Scientist: The target is a DUF2794 domain-containing protein from Alphaproteobacteria: MKNINTISHKNINKSNLYFTRKEFSKILNYYSLGVAKGNWRDYSINFTKYEAYFHFYKNTSEKPSISIIKNKSKKNNFRVYYGFREPLFSNKLENLFSYINRKNIRLIKR

The starting binder is a nanobody, numbered sequentially along its chain: QVQLQESGGGLVQAGGSLRLSCAASGSIEDFDLLGWYRQAPGKQRELVAVIVDDTLNYADSVKGRFTISRDNAKNTVYLQMDSLRPEDTAVYYCNALRYDYFLEHYWGQGTQVTVSS

The predicted pose of the binder on its target:
């Protein structure tokens, strides 16, 4: 199973950047709504010293369709990539979700 | 560490019903995501149904036919599958995720569901 979320149990690295529980819950909820609509089928999660990543995948491609990224910036510490487009930065996850929704609206309204 | 074990799979005629169970070796009450995925031979794994913060979501292909539920007292997640079709044939996997200071992500071993016409 490729792109399976096989993140190691109890993978605590004190120097890594993580989502807070509230942030994680918001992204998970948004992810699950998109699955119900057929927008994506899977996810992956990764943490590094400088950034935390949550990726959504539509197919088995190695490239995610959506990437939500948290960084250490004091302002606009979140960004989202929608495919190959330039990222949107914000200090609120809800703004990233609205951005994704706007990009999808053409397909849904038809 | 939590272990997940699926059961309830088998061979069933089209139009029939099955109930899958996913028994956890520990409490499931505090999990952030409980779900069912499936993978047919030669196809990509896909989500079937998920519970996130008591919100239930289903893939479009199963809405109205499948119901996800949980019983916290029995540490079990269920997938009731009604009006089964041959295209529902797959290995069904239970999935659970808990995010409390660190990420815990668990998968079951899978149970085969085969729907014949």
């Amino acid at each position: 199973m490729k792109n399976i979320n096989t993140i190691s149990h109890k993978n605590i690295n004190k120097s890594n950047l993580y989502f807070t529980r509230k942030e994680f819950s918001k992204i998970l909820n948004y992810y699950s709504l998109g699955v119900a609509k057929g927008n994506w089928r899977d996810y992956s999660i990764n943490f590094t010293k400088y950034e935390a990543y949550f990726h959504f995948y539509k197919n088995t491609s190695e490239k995610p369709s959506i990437s939500i990224i948290k960084n250490k910036s004091k302002k606009n510490n979140f960004r989202v990539y929608y495919g190959f487009r330039e990222p949107l930065f914000s200090n609120k996850l809800e703004n990233l979700f609205s951005y994704i929704n706007r990009k999808n609206i053409r397909l849904i309204k038809r | 560490q939590v272990q997940l074990q699926e059961s309830g799979g088998g061979l069933v005629q089209a139009g029939g019903s099955l109930r899958l169970s996913c028994a956890a070796s520990g409490s499931i009450e505090d999990f952030d995501l409980l779900g069912w995925y499936r993978q047919a031979p030669g196809k990509q794994r896909e989500l079937v149904a998920v519970i996130v913060d008591d919100t239930l979501n289903y893939a479009d292909s199963v809405k109205g036919r499948f119901t996800i539920s949980r019983d916290n007292a029995k540490n079990t997640v269920y997938l009731q599958m009604d009006s089964l079709r041959p295209e529902d044939t797959a290995v069904y996997y239970c999935n659970a995720l808990r995010y409390d200071y660190f990420l815990e992500h668990y998968w079951g071993q899978g149970t085969q569901v085969t729907v014949s016409s």

How does it sit?

Colleague: Its CDR3 loop lies against target F19, R21, F24, Y43, I45 and F47, and reaches a loop at target K10 and I12. CDR1 and CDR2 meet the helical stretch from target S25 to A36, and the framework adds contacts. These structures and all effects on binding are computed, so they are plausible estimates rather than measurements.

Scientist: What happens with N57→Y/Y99→K?

Colleague: Binder N57 in CDR2 hydrogen-bonds to target S32 and touches A36. Binder Y99 in CDR3 rests among target F19, R21, F24 and F47, hydrogen-bonding to the F19 backbone. The mutant is a large predicted loss, with no reliable pose. Lysine probably suits that aromatic patch poorly, though neither change is isolated.

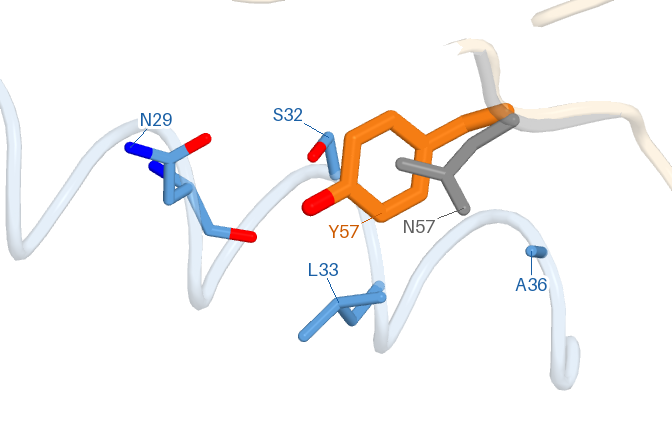
N57→Y is overlaid on the starting pose near target N29, S32, L33 and A36, with the old side chain gray, the new one orange and target residues blue. Each close-up shows one of several predicted models, with close polar atoms joined by dashes; a bond that most other predictions lack is treated as absent in the text.

Scientist: And N57→Y/L103→V/H105→E?

Colleague: Besides the same N57 contacts, this involves L103, against target I45, and H105, which touches and hydrogen-bonds to target Y43. It is a far better predicted binder and becomes the working design. Y57 hydrogen-bonds to target N29, including its backbone, and lies over target S32 and L33. V103 keeps its predecessor's contact, and E105 keeps the hydrogen bond. The tyrosine may cover the helix better, but the credit is shared. Its presence here points to Y99→K as the earlier problem.

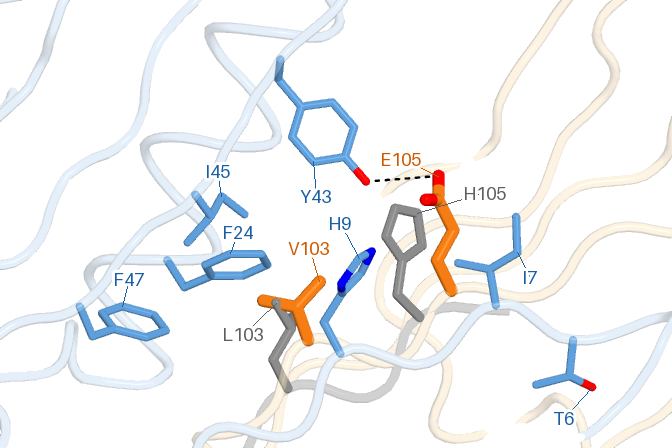
L103→V and H105→E are shown with target F24, Y43, I45 and F47.

Scientist: What about D32→S/Y101→F?

Colleague: D32 in CDR1 grazes target R21 and L28, while Y101 leans on target Y18. The pair is predicted to be tolerated, without a gain, and is not kept. S32 grazes target F24 and L28, and F101 still meets target Y18, suggesting that this contact can do without the binder's hydroxyl.

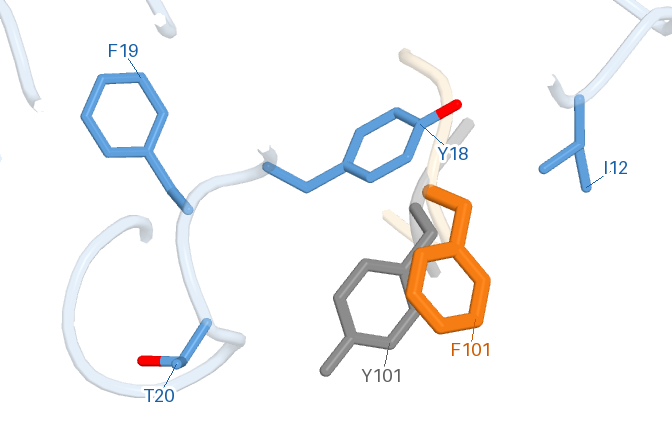
Y101→F is shown beside target I12, Y18, F19 and T20.

Scientist: How does Y99→E/F102→W fare?

Colleague: Y99 occupies the aromatic patch, and F102 rests against target K10 and I12. This is predicted to be severely damaging, and no dependable pose emerges. Burying a carboxylate among phenylalanines is a likely cost, though the bulkier tryptophan could contribute.

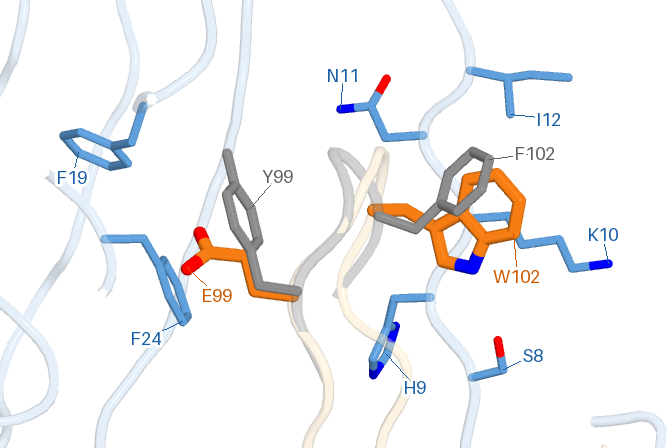
Y99→E/F102→W is overlaid on the working design's pose near target K10, I12, F19 and F24.

Scientist: What does D53→E/Y58→R do?

Colleague: In CDR2, D53 hydrogen-bonds to target S25 and N29, and Y58 skims target A36. Predicted binding is essentially unchanged, so the working design stays. E53 bonds only to target S25, and R58 remains peripheral. Binder Y57 gains packing against target N29, and binder F102 against target H9, perhaps offsetting the lost bond.

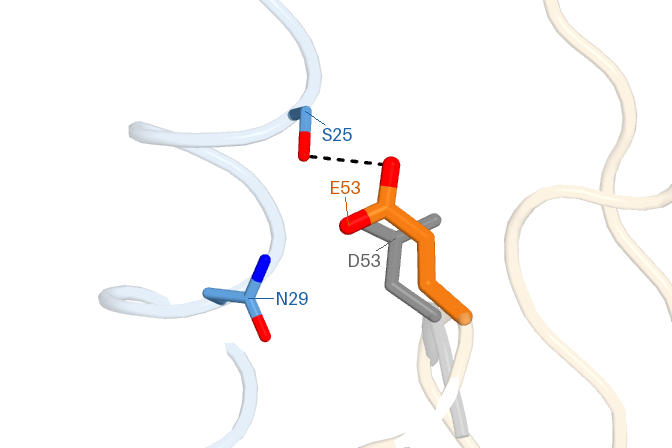
D53→E is shown with target S25 and N29.

Scientist: And D100→G/F102→N/V103→I?

Colleague: These CDR3 residues respectively brush target R21, rest on target K10 and I12, and contact target I45. The result is a much poorer predicted binder that cannot be placed reliably. Glycine might loosen the loop beside Y99, but any of the changes could be responsible.

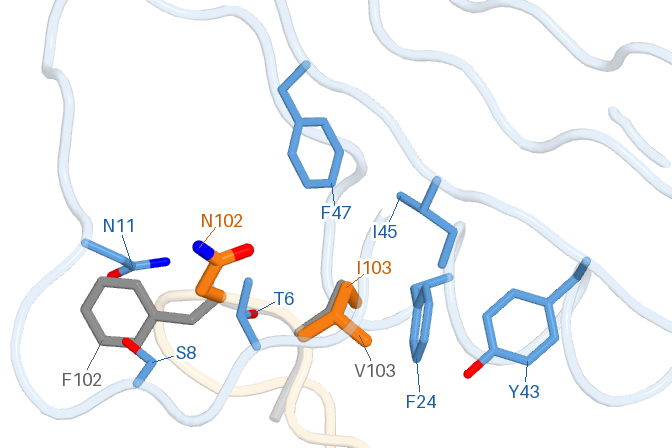
V103→I and F102→N are shown with target S8, N11, Y43 and I45.

Scientist: What about D53→G/F102→N?

Colleague: D53 bonds to target S25 and N29, and F102 covers target K10 and I12. This is a predicted gain, and both changes enter the working design. G53 has no lasting contact, and N102 only brushes target S8, N11 and I12. The contacts do not explain the improvement, but F102→N now seems an unlikely sole cause of the previous loss.

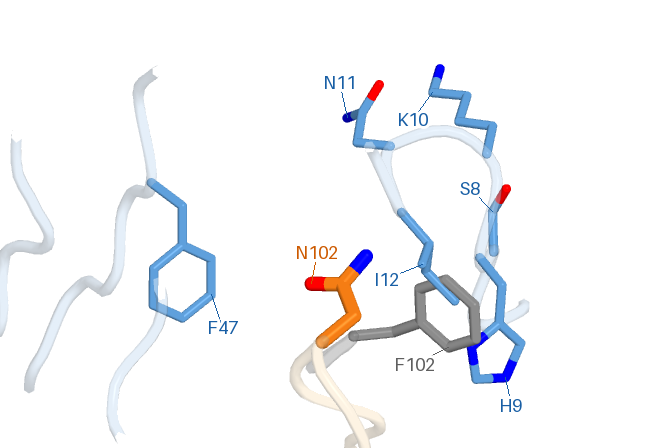
F102→N is shown beside target S8, K10, N11 and I12.

Scientist: How about Y58→N/Y101→P?

Colleague: Y58 skims target A36, and Y101 lies against target Y18. The mutant is a poorer predicted binder and is dropped. Both contacts persist, while binder R45 gains a salt bridge to target D42 and N102 bonds to the target N11 backbone. However, hydrogen bonds vanish between binder Q44 and target R41, and between Y57 and the target N29 backbone. Proline's constrained backbone may shift how the nanobody sits.

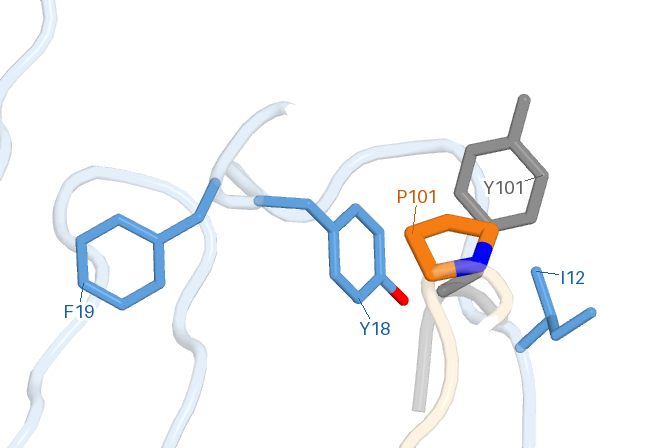
Y101→P is shown with target I12, Y18 and F19.

Scientist: What comes of Y99→A/N102→I?

Colleague: Y99 fills the patch around target F19 and F24, whereas N102 lightly meets target S8, N11 and I12. A large predicted loss follows, without a trustworthy pose. Alanine supplies neither a ring nor a side-chain hydrogen bond, which is the likelier cause.

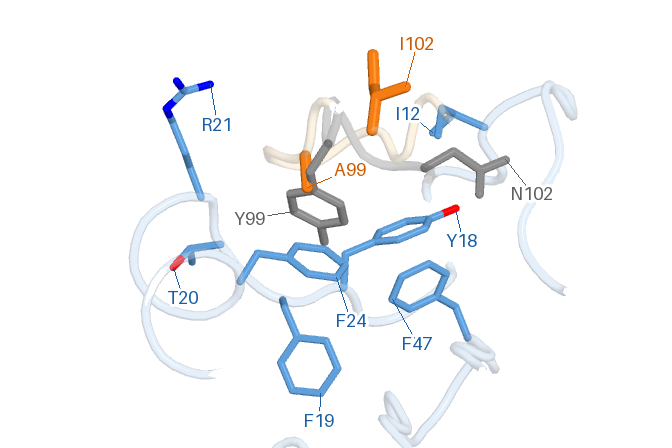
Y99→A/N102→I is shown with target I12, F19, R21, F24 and F47.

Scientist: And T55→M/Y57→L/Y99→F?

Colleague: T55 just reaches target N29, Y57 bonds to that residue and covers target S32 and L33, and Y99 bonds to the target F19 backbone. Together the changes are predicted to be highly damaging, leaving the pose uncertain. Each removes a hydroxyl, so lost hydrogen bonding is plausible, but I cannot single one out.

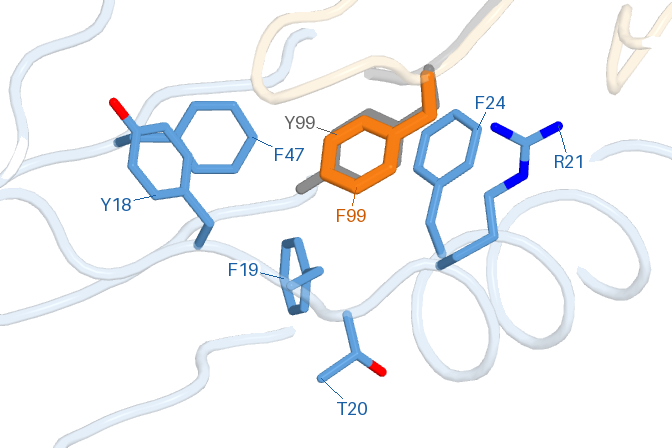
Y99→F is shown among target F19, R21, F24 and F47.

Scientist: What happens with D32→W/T55→I?

Colleague: In the working design, D32 now forms a salt bridge with target R21, and T55 grazes target N29. This is a far poorer predicted binder with no settled placement. Since serine is tolerated at binder position 32 in an earlier mutant, crowding by tryptophan seems likelier than a need for charge. Isoleucine may also suit its polar neighbor poorly.

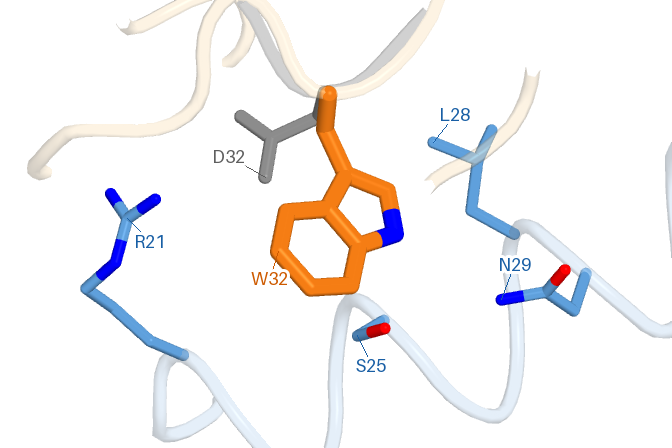
D32→W is overlaid on the working design's pose near target R21, S25, L28 and N29.

Scientist: How does L97→F/Y99→F fare?

Colleague: L97 nestles against target F24 and Y43, beside the patch holding Y99. The predicted loss is large, and the pose is unresolved. F97 could crowd the site, while F99 lacks the hydroxyl for bonding to the target backbone. Both mutants containing Y99→F fare badly, though neither isolates it.

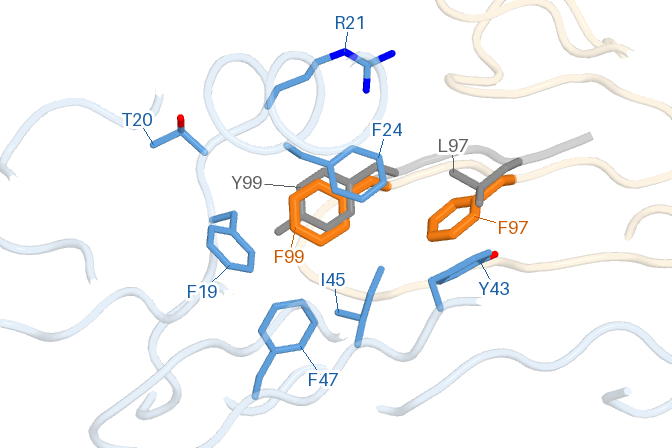
L97→F/Y99→F is shown with target F19, F24, Y43 and F47.

Scientist: What about T55→N alone?

Colleague: T55 has only a glancing contact with target N29. The change is predicted to be advantageous and joins the working design. N55 hydrogen-bonds to target N29, although Y57 loses its bond to that residue's backbone and D32 loses its salt bridge to target R21. Asparagine's amide probably reaches this polar partner better than threonine's hydroxyl does.

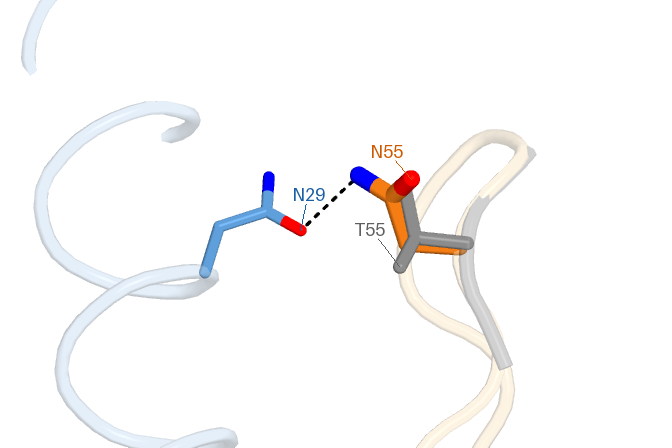
T55→N is shown beside target N29.

Scientist: And V52→A?

Colleague: V52 in CDR2 sits against target L28 and N29. Alanine gives a much poorer predicted binder. It only grazes target N29 and S32, and the return of binder D32's salt bridge to target R21 does not compensate. Valine's extra methyl groups apparently provide important packing against the helix.

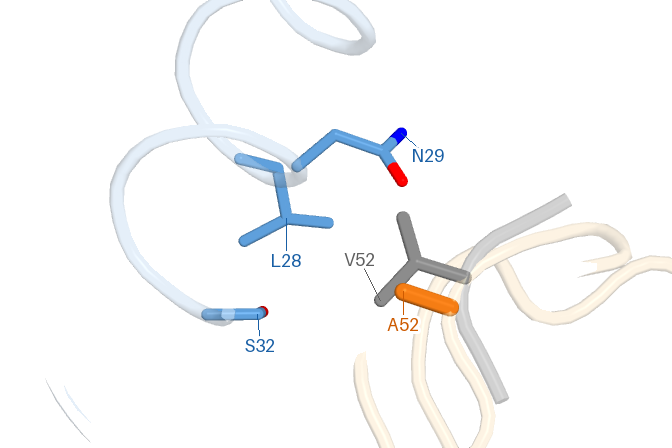
V52→A is shown with target L28, N29 and S32.

Scientist: What does L56→I/N102→V do?

Colleague: L56 has no persistent target contact, and N102 now rests on target I12. The pair brings a predicted gain and is carried forward. I56 likewise makes no lasting contact, but V102 meets target K10 and I12, and Y101 gains contact with target R21. Valine may suit the nonpolar parts of those loop side chains, though an indirect effect of I56 is possible.

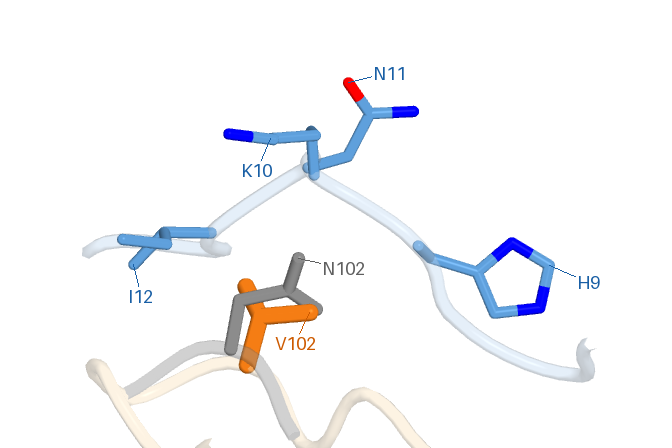
N102→V is shown beside target H9, K10, N11 and I12.

Scientist: How about Y99→M?

Colleague: Y99 still contacts target F19, R21, F24 and F47 and bonds to the F19 backbone. Methionine is predicted to be severely damaging, with no credible pose. This change stands alone, so the loss belongs to position 99. A flexible hydrophobic chain seemingly cannot replace a flat ring with a hydrogen-bonding tip.

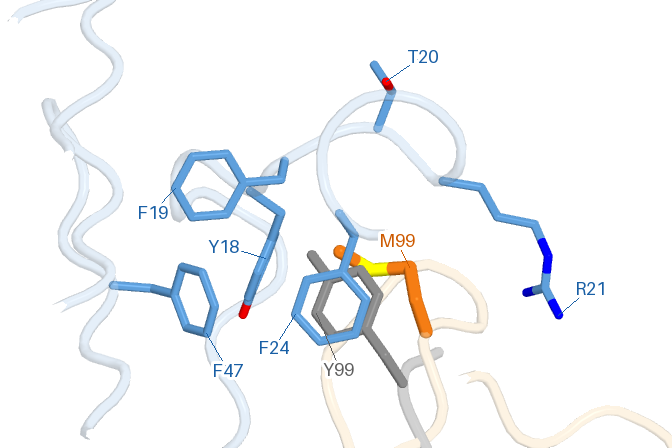
Y99→M is shown among target F19, R21, F24 and F47.

Scientist: What comes of L33→I/D100→Y?

Colleague: Binder L33 touches target L28, and D100 now forms a salt bridge with target R21. The mutant is a large predicted loss. I33 keeps its contact, but Y100 only brushes target I12. Although Y99 gains a backbone hydrogen bond to target R21, binder Y57, L97 and Y101 lose packing against target S32, Y43 and T20, respectively. Losing the charge pair, or branching closer to the backbone at binder position 33, may unsettle the wider interface.

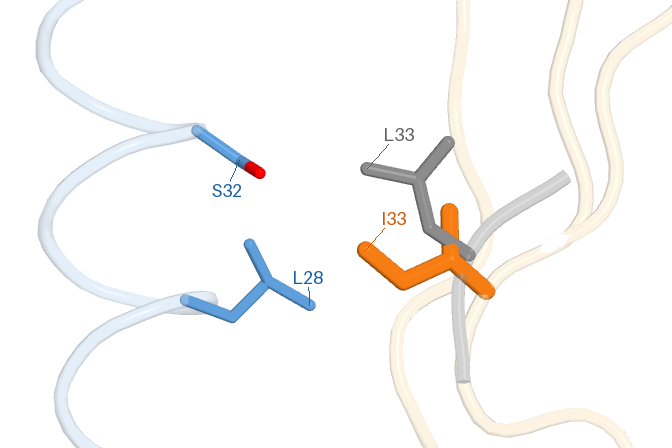
Binder L33→I is shown with target L28 and S32.

Scientist: And Y101→G/V102→G?

Colleague: Y101 spreads across target I12, Y18, T20 and R21, and V102 meets target K10 and I12. This is a far poorer predicted binder. Both glycines skim target I12 and F47, and G101 also grazes target Y18. Binder E104 gains contact with target K10, while E105 loses packing against target Y43. Removing both side chains probably sacrifices surface coverage and makes CDR3 floppier.

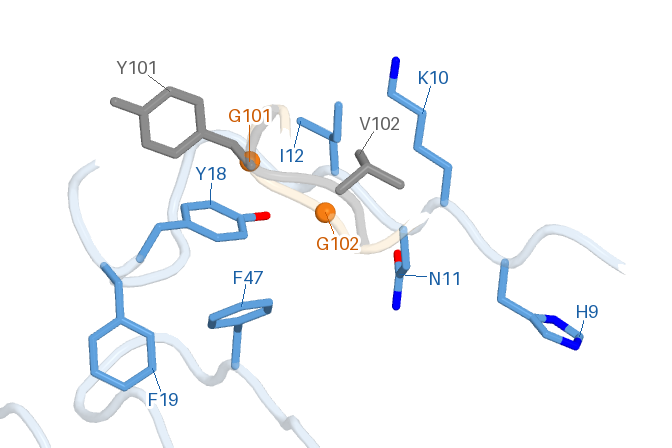
Y101→G/V102→G is shown with target K10, I12, Y18 and F47.

Scientist: Which design comes out best overall?

Colleague: The working design carrying D53→G/T55→N/L56→I/N57→Y/F102→V/L103→V/H105→E is a far better predicted binder than the start, with a confidently modelled interface.

Its sequence is: QVQLQESGGGLVQAGGSLRLSCAASGSIEDFDLLGWYRQAPGKQRELVAVIVGDNIYYADSVKGRFTISRDNAKNTVYLQMDSLRPEDTAVYYCNALRYDYVVEEYWGQGTQVTVSS

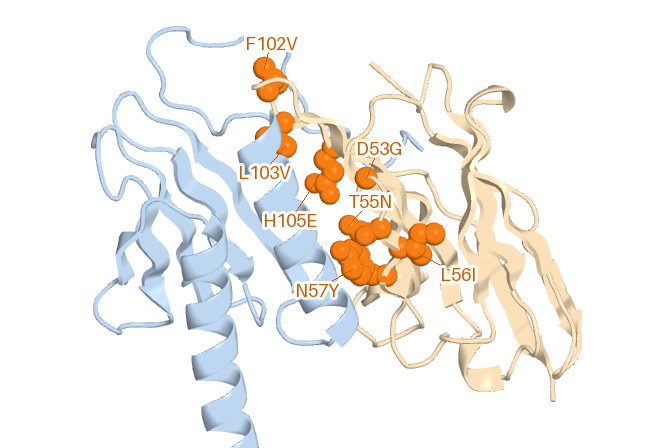
The final complex shows the target in pale blue and the binder in pale orange, with side chains that differ from the start as orange spheres.

Scientist: So what does this target want from a binder?

Colleague: The predictions favor tyrosine at binder position 99, with its ring among target F19, F24 and F47 and a hydrogen bond to the F19 backbone. Along the helix, they favor valine at 52 against target L28 and asparagine at 55 bonding to target N29. Single changes support each of these.

Combined changes suggest tyrosine at binder position 57 over the helix, leucine at 97, an aromatic ring at 101, compact hydrophobic residues at 102 and 103, and a hydrogen-bond partner for target Y43 at 105. They also support keeping D100 near target R21. Binder position 53 appears to need no side chain.

The predictions argue against replacing Y99 or shrinking V52 and, less certainly, against bulky rings at binder positions 32 and 97, or glycine or proline within 100 to 102.